Q: Tryptophan stands out at this site, recurring in the loops and on a helix of the target, a phosphotransferase enzyme family protein from Actinomycetes.

The target sequence is: MGEQAQPDRRRAGTQEQALPGGQVTSTVRVGDTVRRPVSRGFYGDPGFVRDLLLFLEQAGWAGAPRFLGSDQQGRQVLTFLDGHVAWDWTGGQPEAVSGDASLARAGELTKELHDLTAGTALAGESEVVCHNDLWPGNIVYRDLGQGLRPVAFIDWDLASPGERIHDVARLCWQYAGWWEGSDPAEVNRRSTVICDGYGLADRSGLVETVLWWQERCWRGIDRAAEAGDPAMAGLRASGAVEEIKAAYAWVERHREELH

The starting nanobody is: EVQLVESGGGLVQPGGSLRLSCAASGFEIEYAYMYWVRQAPGKGLEWVSEIQPNSDYTKYPDSVKGRFTISRDNAKNTLYLQMNSLRPEDTAVYYCAKLPVMNFDPEYFYRGQGTLVTVSS

Backbone model:
């Protein structure tokens, strides 16, 4: 009940700042750090996420925030990754965010994560460790000379052992536009750019994995909301389940056209 | 089904005021990021206000800050835009908008048919 405490302003010299999307997840920025509430068993495994982020830091991979510990409220303390995130577009989205170079780079960045984690204890019996929530709102972009490009992923709360195609399909769904109103030929083209960036030669399971993600997502929202998760109840009340189901129906209608 | 119906537009003199309304259905406005956007003749869409879910936190671009106020009535599932000190450059079709799930492309906004505001002497 009221599982997230209000910040105690007497505790620190730096005030907490709301982040784009943070009202749903209660994520805030404090100086050069981010404070993320720990899931109460509805999603993810915070101990696994800590171990993964420490591993990625030890591997020298720049694609993730660093785990810095826990604060007195039990929130995870992570480094803040400076850059553009596509969640807040009140000033417009730069054209480069949706361009092919960024699609390809997101695929490449996903491959880097997977190759680093393949065969490790973190991956267990699975091929790799998956992020499980890849979409432009969880990508940090920076301009390194050729326009904005993906440089890192954020919001690792759902990370777990998994299969390479899981992250690729999730990224295709939400970055190549597998939803109502999209042109299937353009969706195929954009998905190909992502898959080529990753280096995924066998795409035979892509459509079924997108459908699997969509159903898993709406059922997960429903279950967590019914179990009393206030963030998931709010997400359901915002219409998210109906929107995902519409995307599923779109994919089913265009199954013969999608690869 | 998400539906948004804007109203309250019209002709007003420079310096005047208007209040726009947006009746929402198919979702609870309290739990969504809601926007007013506008499109001047021959121009692209321009964001003019945001109100965040579960709070009264609002954002405005410099071009309207201090003159426009976004608000909502959760019980009526209705969004408002109070526009004061109107200028000829505020002439546009105004749309109430809701972002779809995890979609960053403005062409995928849920929005209504819009309401025309003309500021002219």
């Amino acid at each position: 009940m009221g599982e997230q405490a209000q910040p105690d302003r007497r505790r620190a010299g730096t005030q907490e700042q709301a982040l784009p999307g943070g009202q749903v997840t209660s994520t805030v920025r404090v100086g050069d750090t981010v404070r993320r509430p720990v899931s109460r068993g509805f999603y993810g495994d915070p101990g696994f996420v800590r171990d993964l982020l420490l591993f990625l830091e030890q591997a020298g991979w720049a694609g993730a925030p660093r785990f810095l510990g826990s604060d007195q409220q039990g929130r995870q303390v992570l480094t803040f990754l400076d850059g553009h995130v596509a969640w807040d577009w009140t000033g417009g989205q730069p054209e480069a965010v949706s361009g092919d170079a960024s699609l390809a780079r997101a695929g490449e960045l996903t491959k880097e994560l997977h190759d680093l984690t393949a065969g490790t204890a973190l991956a267990g019996e699975s091929e790799v460790v998956c992020h499980n929530d890849l979409w432009p709102g969880n990508i940090v972009y920076r301009d390194l000379g050729q326009g904005l490009r993906p440089v890192a992923f954020i919001d690792w709360d759902l990370a777990s052992p998994g299969e390479r195609i899981h992250d690729v399909a999730r990224l295709c769904w939400q970055y190549a536009g597998w939803w109502e109103g999209s042109d299937p030929a353009e969706v195929n083209r954009r998905s190909t750019v992502i898959c080529d960036g990753y280096g995924l030669a066998d795409r035979s399971g892509l459509v079924e994995t997108v459908l699997w993600w969509q159903e898993r997502c709406w059922r997960g929202i429903d279950r967590a909301a019914e179990a009393g998760d206030p963030a998931m109840a709010g997400l359901r009340a915002s219409g998210a389940v109906e929107e995902i189901k519409a995307a599923y129906a779109w994919v089913e209608r265009h199954r013969e056209e999608l690869h | 089904e998400v539906q948004l119906v804007e109203s309250g537009g019209g002709l007003v003199q420079p310096g005047g005021s208007l209040r726009l309304s947006c009746a929402a259905s198919g979702f609870e406005i309290e739990y969504a990021y809601m926007y007013w956007v506008r499109q001047a003749p021959g121009k692209g869409l321009e964001w003019v206000s945001e109100i965040q879910p579960n709070s009264d936190y609002t954002k405005y671009p410099d071009s309207v800050k201090g003159r426009f106020t976004i608000s909502r009535d959760n019980a009526k599932n209705t969004l408002y835009l109070q526009m004061n000190s109107l200028r000829p450059e505020d002439t546009a079709v105004y749309y109430c908008a809701k972002l779809p799930v995890m979609n960053f492309d403005p062409e995928y906004f849920y929005r209504g048919q819009g309401t025309l505001v003309t500021v002219s002497s």

What kind of evidence describes their interaction?

A: All structures and binding effects here are computed predictions, not measurements. Numbering runs sequentially along each chain rather than following an antibody scheme.

Q: Do Lys98Asn and Tyr108Ala, both in CDR3, make the nanobody a weaker binder?

A: Yes, a much weaker one, by prediction. Lys98 forms a salt bridge with target Glu243 and hydrogen-bonds to the backbone of target Ser238, while Tyr108 rests against target Trp179 and hydrogen-bonds to Ser182. The shorter replacements may lose these interactions, but the candidate cannot be placed reliably. The starting design remains the baseline.

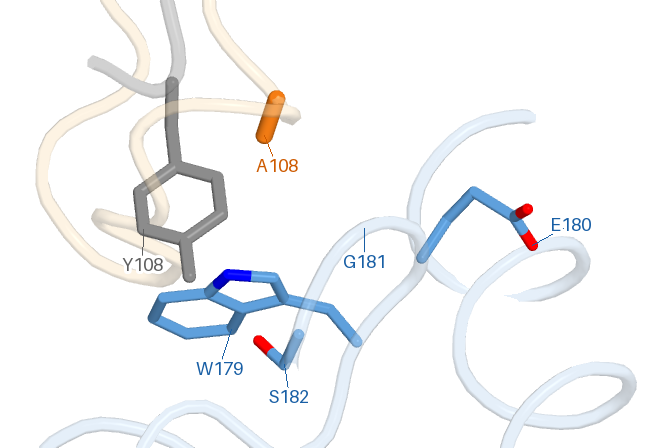
Tyr108Ala, overlaid on the earlier pose near target Trp179 and Ser182, with the old side chain gray, the new one orange and target residues blue. Only one of the repeated predictions is pictured each time, with dashes for its possible hydrogen bonds; the text counts only contacts that most of the models share.

Q: What do Lys59His in CDR2 and Phe104Met in CDR3 do to complex formation?

A: It is predicted to be favoured, and both substitutions enter the baseline. His59 gives up the lysine's salt bridge to target Asp88 and hydrogen bond to Thr90. Met104 keeps target Ala86 and trades Pro136 for Trp87 and Trp135, whose rings may suit a flexible, nonpolar chain. Contacts also appear with target Ala18, Gly21 and Gln23, so the source of the gain is unclear.

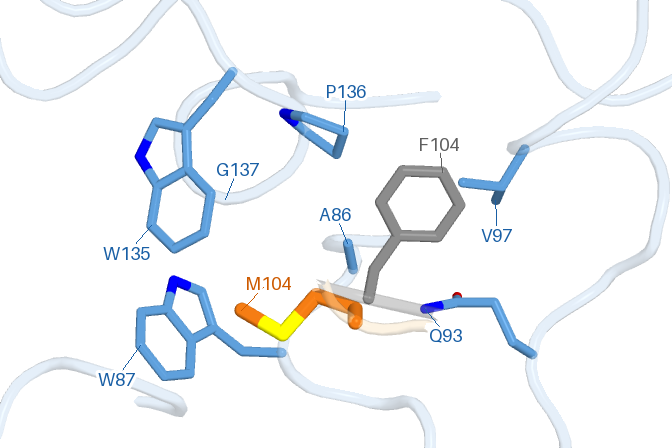
Phe104Met among target Ala86, Trp87, Trp135 and Pro136.

Q: What follows from Tyr33Thr and Tyr35Leu in CDR1, together with Tyr108Asn?

A: Decline, and a large one, is predicted. Tyr33 lies against target Gly21 and Trp87, Tyr35 against target Trp89, and Tyr108 against target Trp179 and Gly181. Afterwards the nanobody shifts: Thr33 hydrogen-bonds to target Gln23, Leu35 has no lasting partner, and Asn108 only grazes target Trp179. Smaller side chains probably cover the tryptophans poorly.

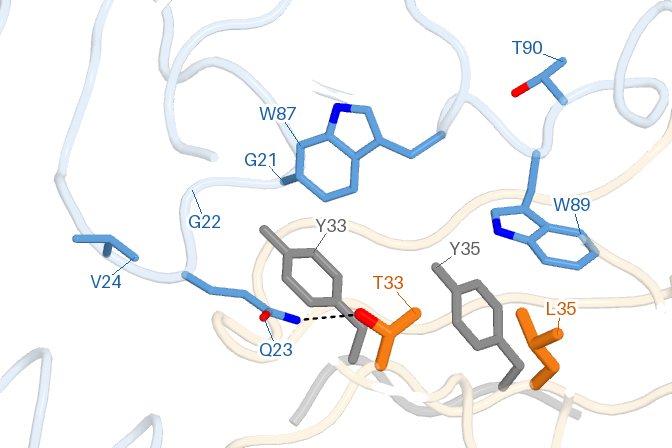
Tyr33Thr and Tyr35Leu beside target Gly21, Gln23, Trp87 and Trp89.

Q: Are Met102Leu, Asn103Thr and Met104Phe in CDR3 an improvement?

A: Yes, a predicted improvement, and this candidate becomes the baseline. Leu102 keeps the methionine's contacts with target Trp173, Trp179 and Glu243, loses Ala247, and uses its backbone to hydrogen-bond with target Gln174 and Glu243. Thr103, like the asparagine, touches target Trp179. The restored Phe104 adds target Pro136 and Gly137 to Ala86, Trp87 and Trp135. The loop seems to fit more closely, though no single substitution can take the credit.

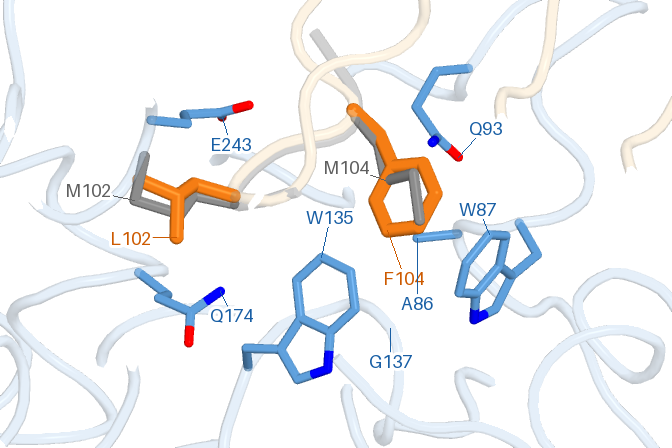
Met102Leu and Met104Phe with target Trp87, Trp135, Gln174 and Glu243.

Q: Do Pro53His in CDR2 and Phe109Ile in CDR3 reduce affinity?

A: Yes, they sharply reduce the predicted affinity. In the baseline, Pro53 touches target Gln23 and Phe109 lies against target Trp89. No dependable arrangement emerges for the candidate, so losing proline's rigidity or the aromatic pairing are only possible explanations.

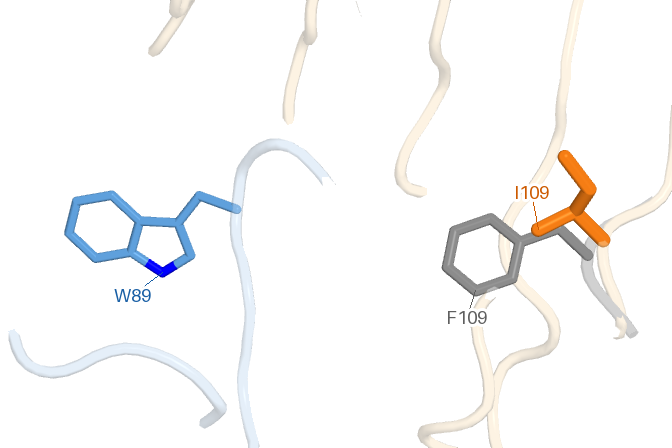
Phe109Ile next to target Trp89.

Q: After Val101Ile and Tyr108Phe in CDR3, does the nanobody attach better?

A: Yes, it is expected to attach better, and both join the baseline. Ile101 retains the valine's contacts with target Ala240 and Glu243, including its backbone hydrogen bond, but loses target Leu235. Phe108 stays on target Trp179 and Gly181 and now touches Ser182 without a hydrogen bond. The hydroxyl appears dispensable, but these contacts do not explain the gain.

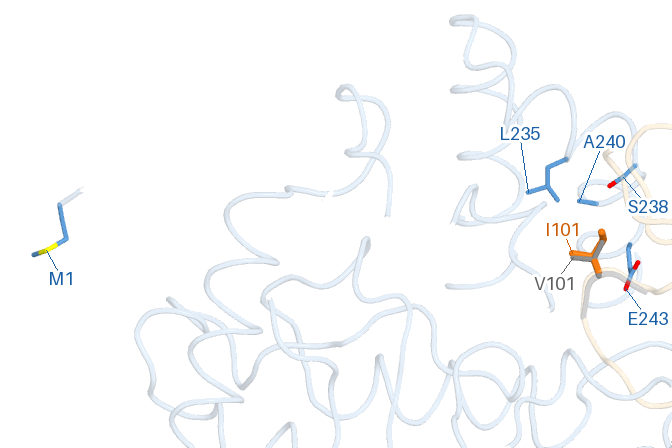
Val101Ile near target Leu235, Ala240 and Glu243.

Q: Is the binder weaker with Tyr31Pro in CDR1 plus Phe109Arg and Tyr110Met in CDR3?

A: Yes, far weaker, as modelled. Pro31 meets the same target residues as the tyrosine: Gly234, Ala237 and Ser238. Arg109, however, leaves target Trp89 and merely brushes Trp179 and Ser182, while Met110 touches target Glu243 without the former hydrogen bond. Nanobody Tyr35 also loses its hydrogen bond to target Trp89, so poorer engagement of that ring may contribute.

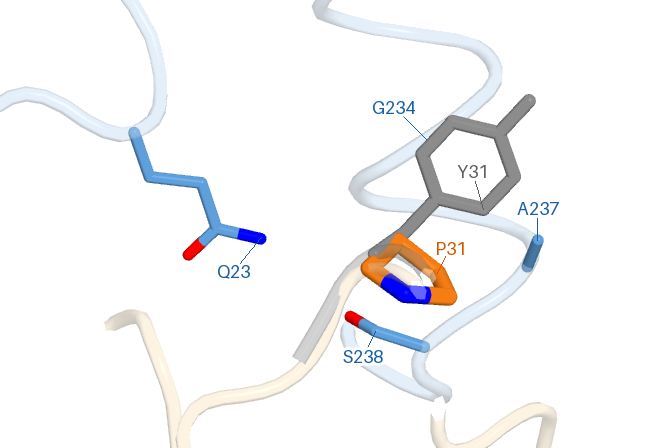
Tyr31Pro beside target Gly234, Ala237 and Ser238.

Q: How do Gln52Asn in CDR2 and Phe108Tyr affect complex formation?

A: It is predicted to be strongly disfavoured. Gln52 only skims target Gln23, and the shorter Asn52 makes no consistent contact. Tyr108 keeps target Trp179 and Gly181 and regains the hydrogen bond to Ser182, while nanobody Tyr35 loses target Thr90. These modest changes do not account for so large a drop.

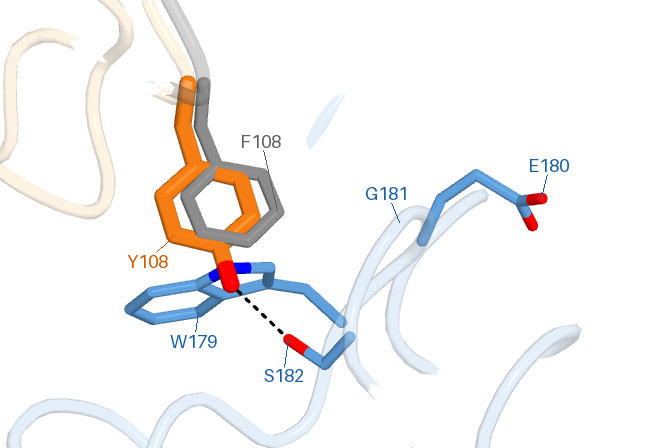
Phe108Tyr with target Trp179, Gly181 and Ser182.

Q: Which word sums up Tyr35Phe, Leu102Tyr and Phe109Val?

A: Decline, according to the prediction. Phe35 still meets target Trp89 but lacks the hydroxyl that bonded to it, and Val109 no longer reaches that ring. Tyr102 loses the leucine's contact with target Trp173 and its backbone hydrogen bond to target Glu243. Either region could be responsible.

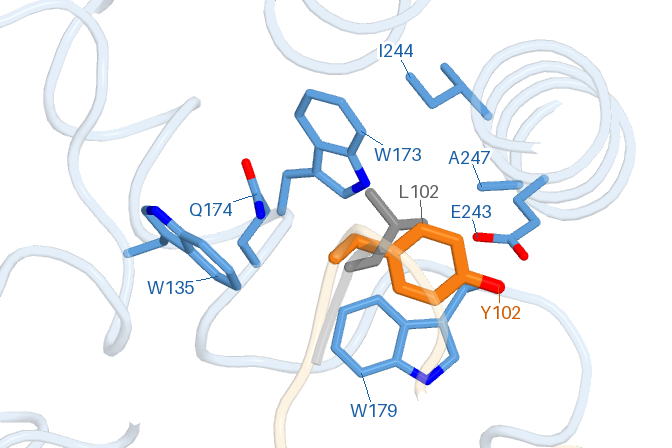
Leu102Tyr among target Trp173, Gln174, Trp179 and Glu243.

Q: Do Leu99Trp and Tyr110Asn in CDR3 improve binding?

A: No, a regression is predicted. Trp99 adds target Trp135 to the leucine's contact with Trp87. Asn110 scarcely reaches target Glu243, which the tyrosine both lay against and hydrogen-bonded. That loss may outweigh the added contact, or the bulky tryptophan may carry its own cost.

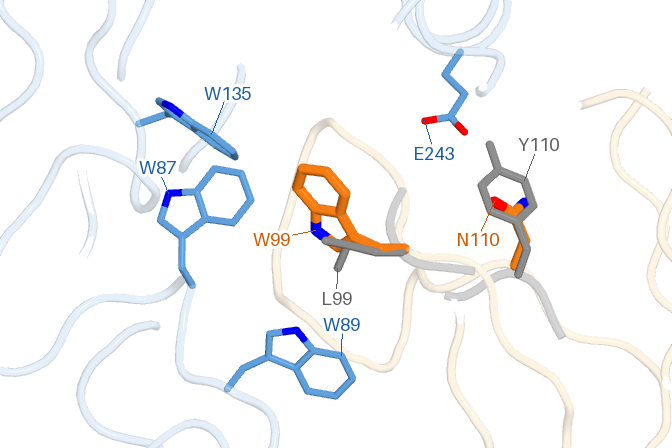
Leu99Trp and Tyr110Asn with target Trp87, Trp135 and Glu243.

Q: Do Tyr31Gly and Phe104Arg lower affinity?

A: Yes, computed affinity falls steeply. Tyr31 covers target Gly234, Ala237 and Ser238, and Phe104 occupies the largely nonpolar patch around target Trp87 and Trp135. Glycine removes a side chain and arginine brings charge to that patch. Both are plausible penalties, but the candidate's position is too uncertain to show new contacts.

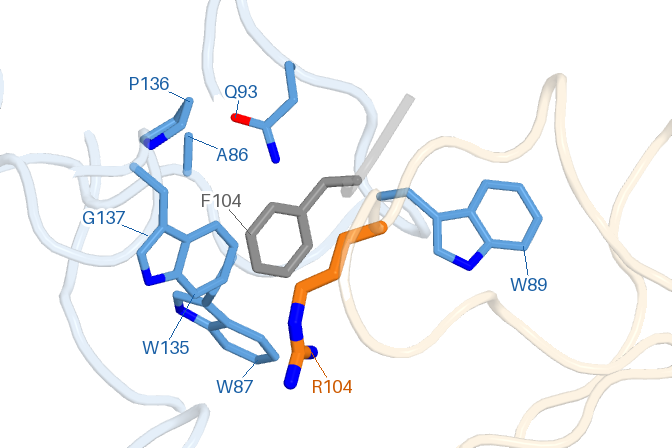
Phe104Arg near target Ala86, Trp87, Trp135 and Pro136.

Q: With Phe27Leu in CDR1 and Ile101Pro, does it attach better than the baseline?

A: No, it is expected to attach far less well, and no trustworthy complex emerges. Phe27 normally touches target Ser238, while the backbone of Ile101 hydrogen-bonds to target Glu243. Proline has no amide hydrogen to donate and could also distort the loop, although its effect is not separated from that of Leu27.

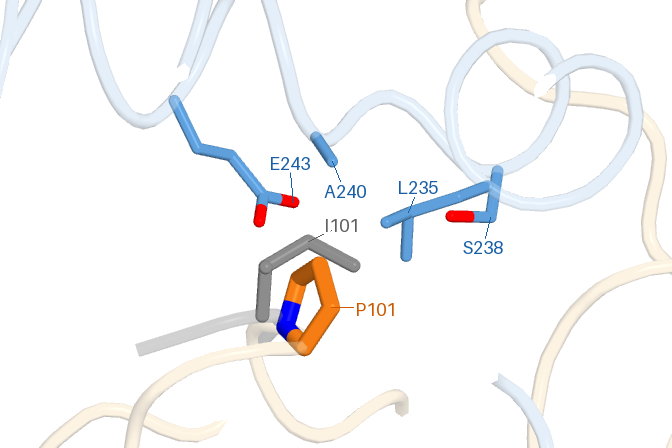
Ile101Pro beside target Ser238, Ala240 and Glu243.

Q: Do Asn54Tyr and Tyr57Ser in CDR2 make a weaker binder?

A: Not weaker, just about equivalent in the prediction, so the baseline stands. Tyr54 exchanges the asparagine's hydrogen bond to target Gln23 for contact with Val24. Nanobody Tyr33 and Gln52 pick up hydrogen bonds to target Gln23, perhaps compensating. Neither residue at position 57 engages the target steadily.

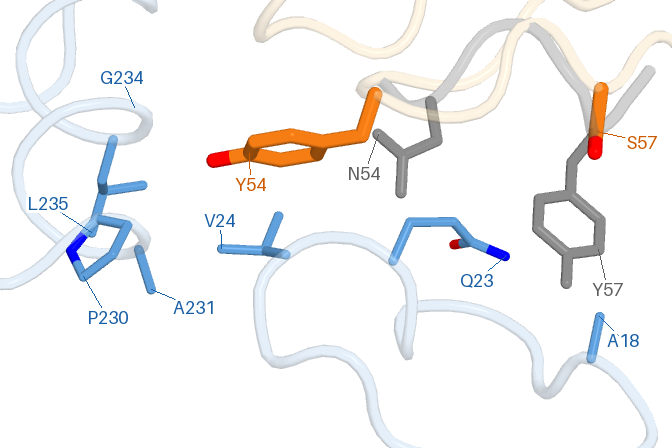
Asn54Tyr and Tyr57Ser near target Ala18, Gln23 and Val24.

Q: What is the forecast for complex formation with Tyr57Ser, Leu102Ile and Phe104Gly?

A: It is predicted to be heavily disfavoured. Gly104 loses all the phenylalanine's contacts. Ile102 keeps the backbone hydrogen bond to target Gln174 but rests on target Ile244 instead of Trp173, Trp179 and Glu243. Position 57 remains out of steady contact, and serine there is tolerated alongside Asn54Tyr, which suggests that the CDR3 substitutions are the cause.

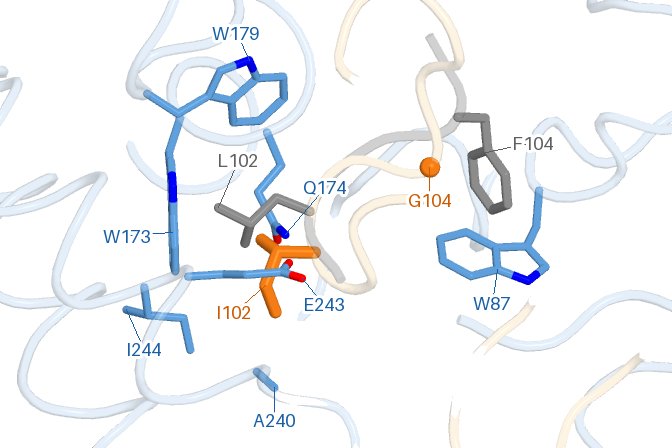
Leu102Ile and Phe104Gly with target Trp87, Trp173, Gln174 and Ile244.

Q: Which design comes out best overall?

A: The baseline carrying Lys59His, Val101Ile, Met102Leu, Asn103Thr and Tyr108Phe, with Phe104 restored. It is predicted to bind far better than the start, and its interface is modelled with confidence.

Its sequence is: EVQLVESGGGLVQPGGSLRLSCAASGFEIEYAYMYWVRQAPGKGLEWVSEIQPNSDYTHYPDSVKGRFTISRDNAKNTLYLQMNSLRPEDTAVYYCAKLPILTFDPEFFYRGQGTLVTVSS

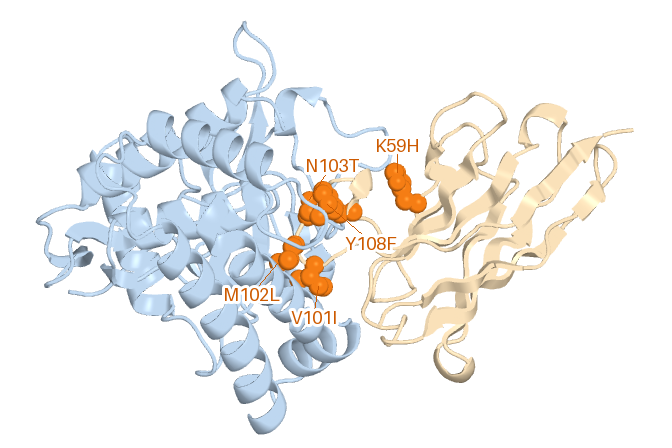
The final complex, with the target pale blue, the nanobody pale orange and side chains that differ from the start as orange spheres.

Q: What does this target want from a binder?

A: The predictions favour a largely hydrophobic CDR3 laid across the target's tryptophans: Phe104 on target Trp87 and Trp135, Leu102 on target Trp173 and Trp179, Phe108 on target Trp179, and Phe109 on target Trp89. Methionine also appears workable at 104.

They also favour well-placed hydrogen bonds. The backbones of nanobody Ile101 and Leu102, along with Tyr110, engage target Glu243. Nanobody Tyr35 bonds to target Trp89, and nanobody Lys98 to the backbone of target Ser238. Binder positions 54 and 57 look more permissive.

The predictions argue against shrinking the nanobody's interface aromatics, placing arginine at 104 or 109, or putting proline at 101. Each caution is an inference, since every candidate combines substitutions.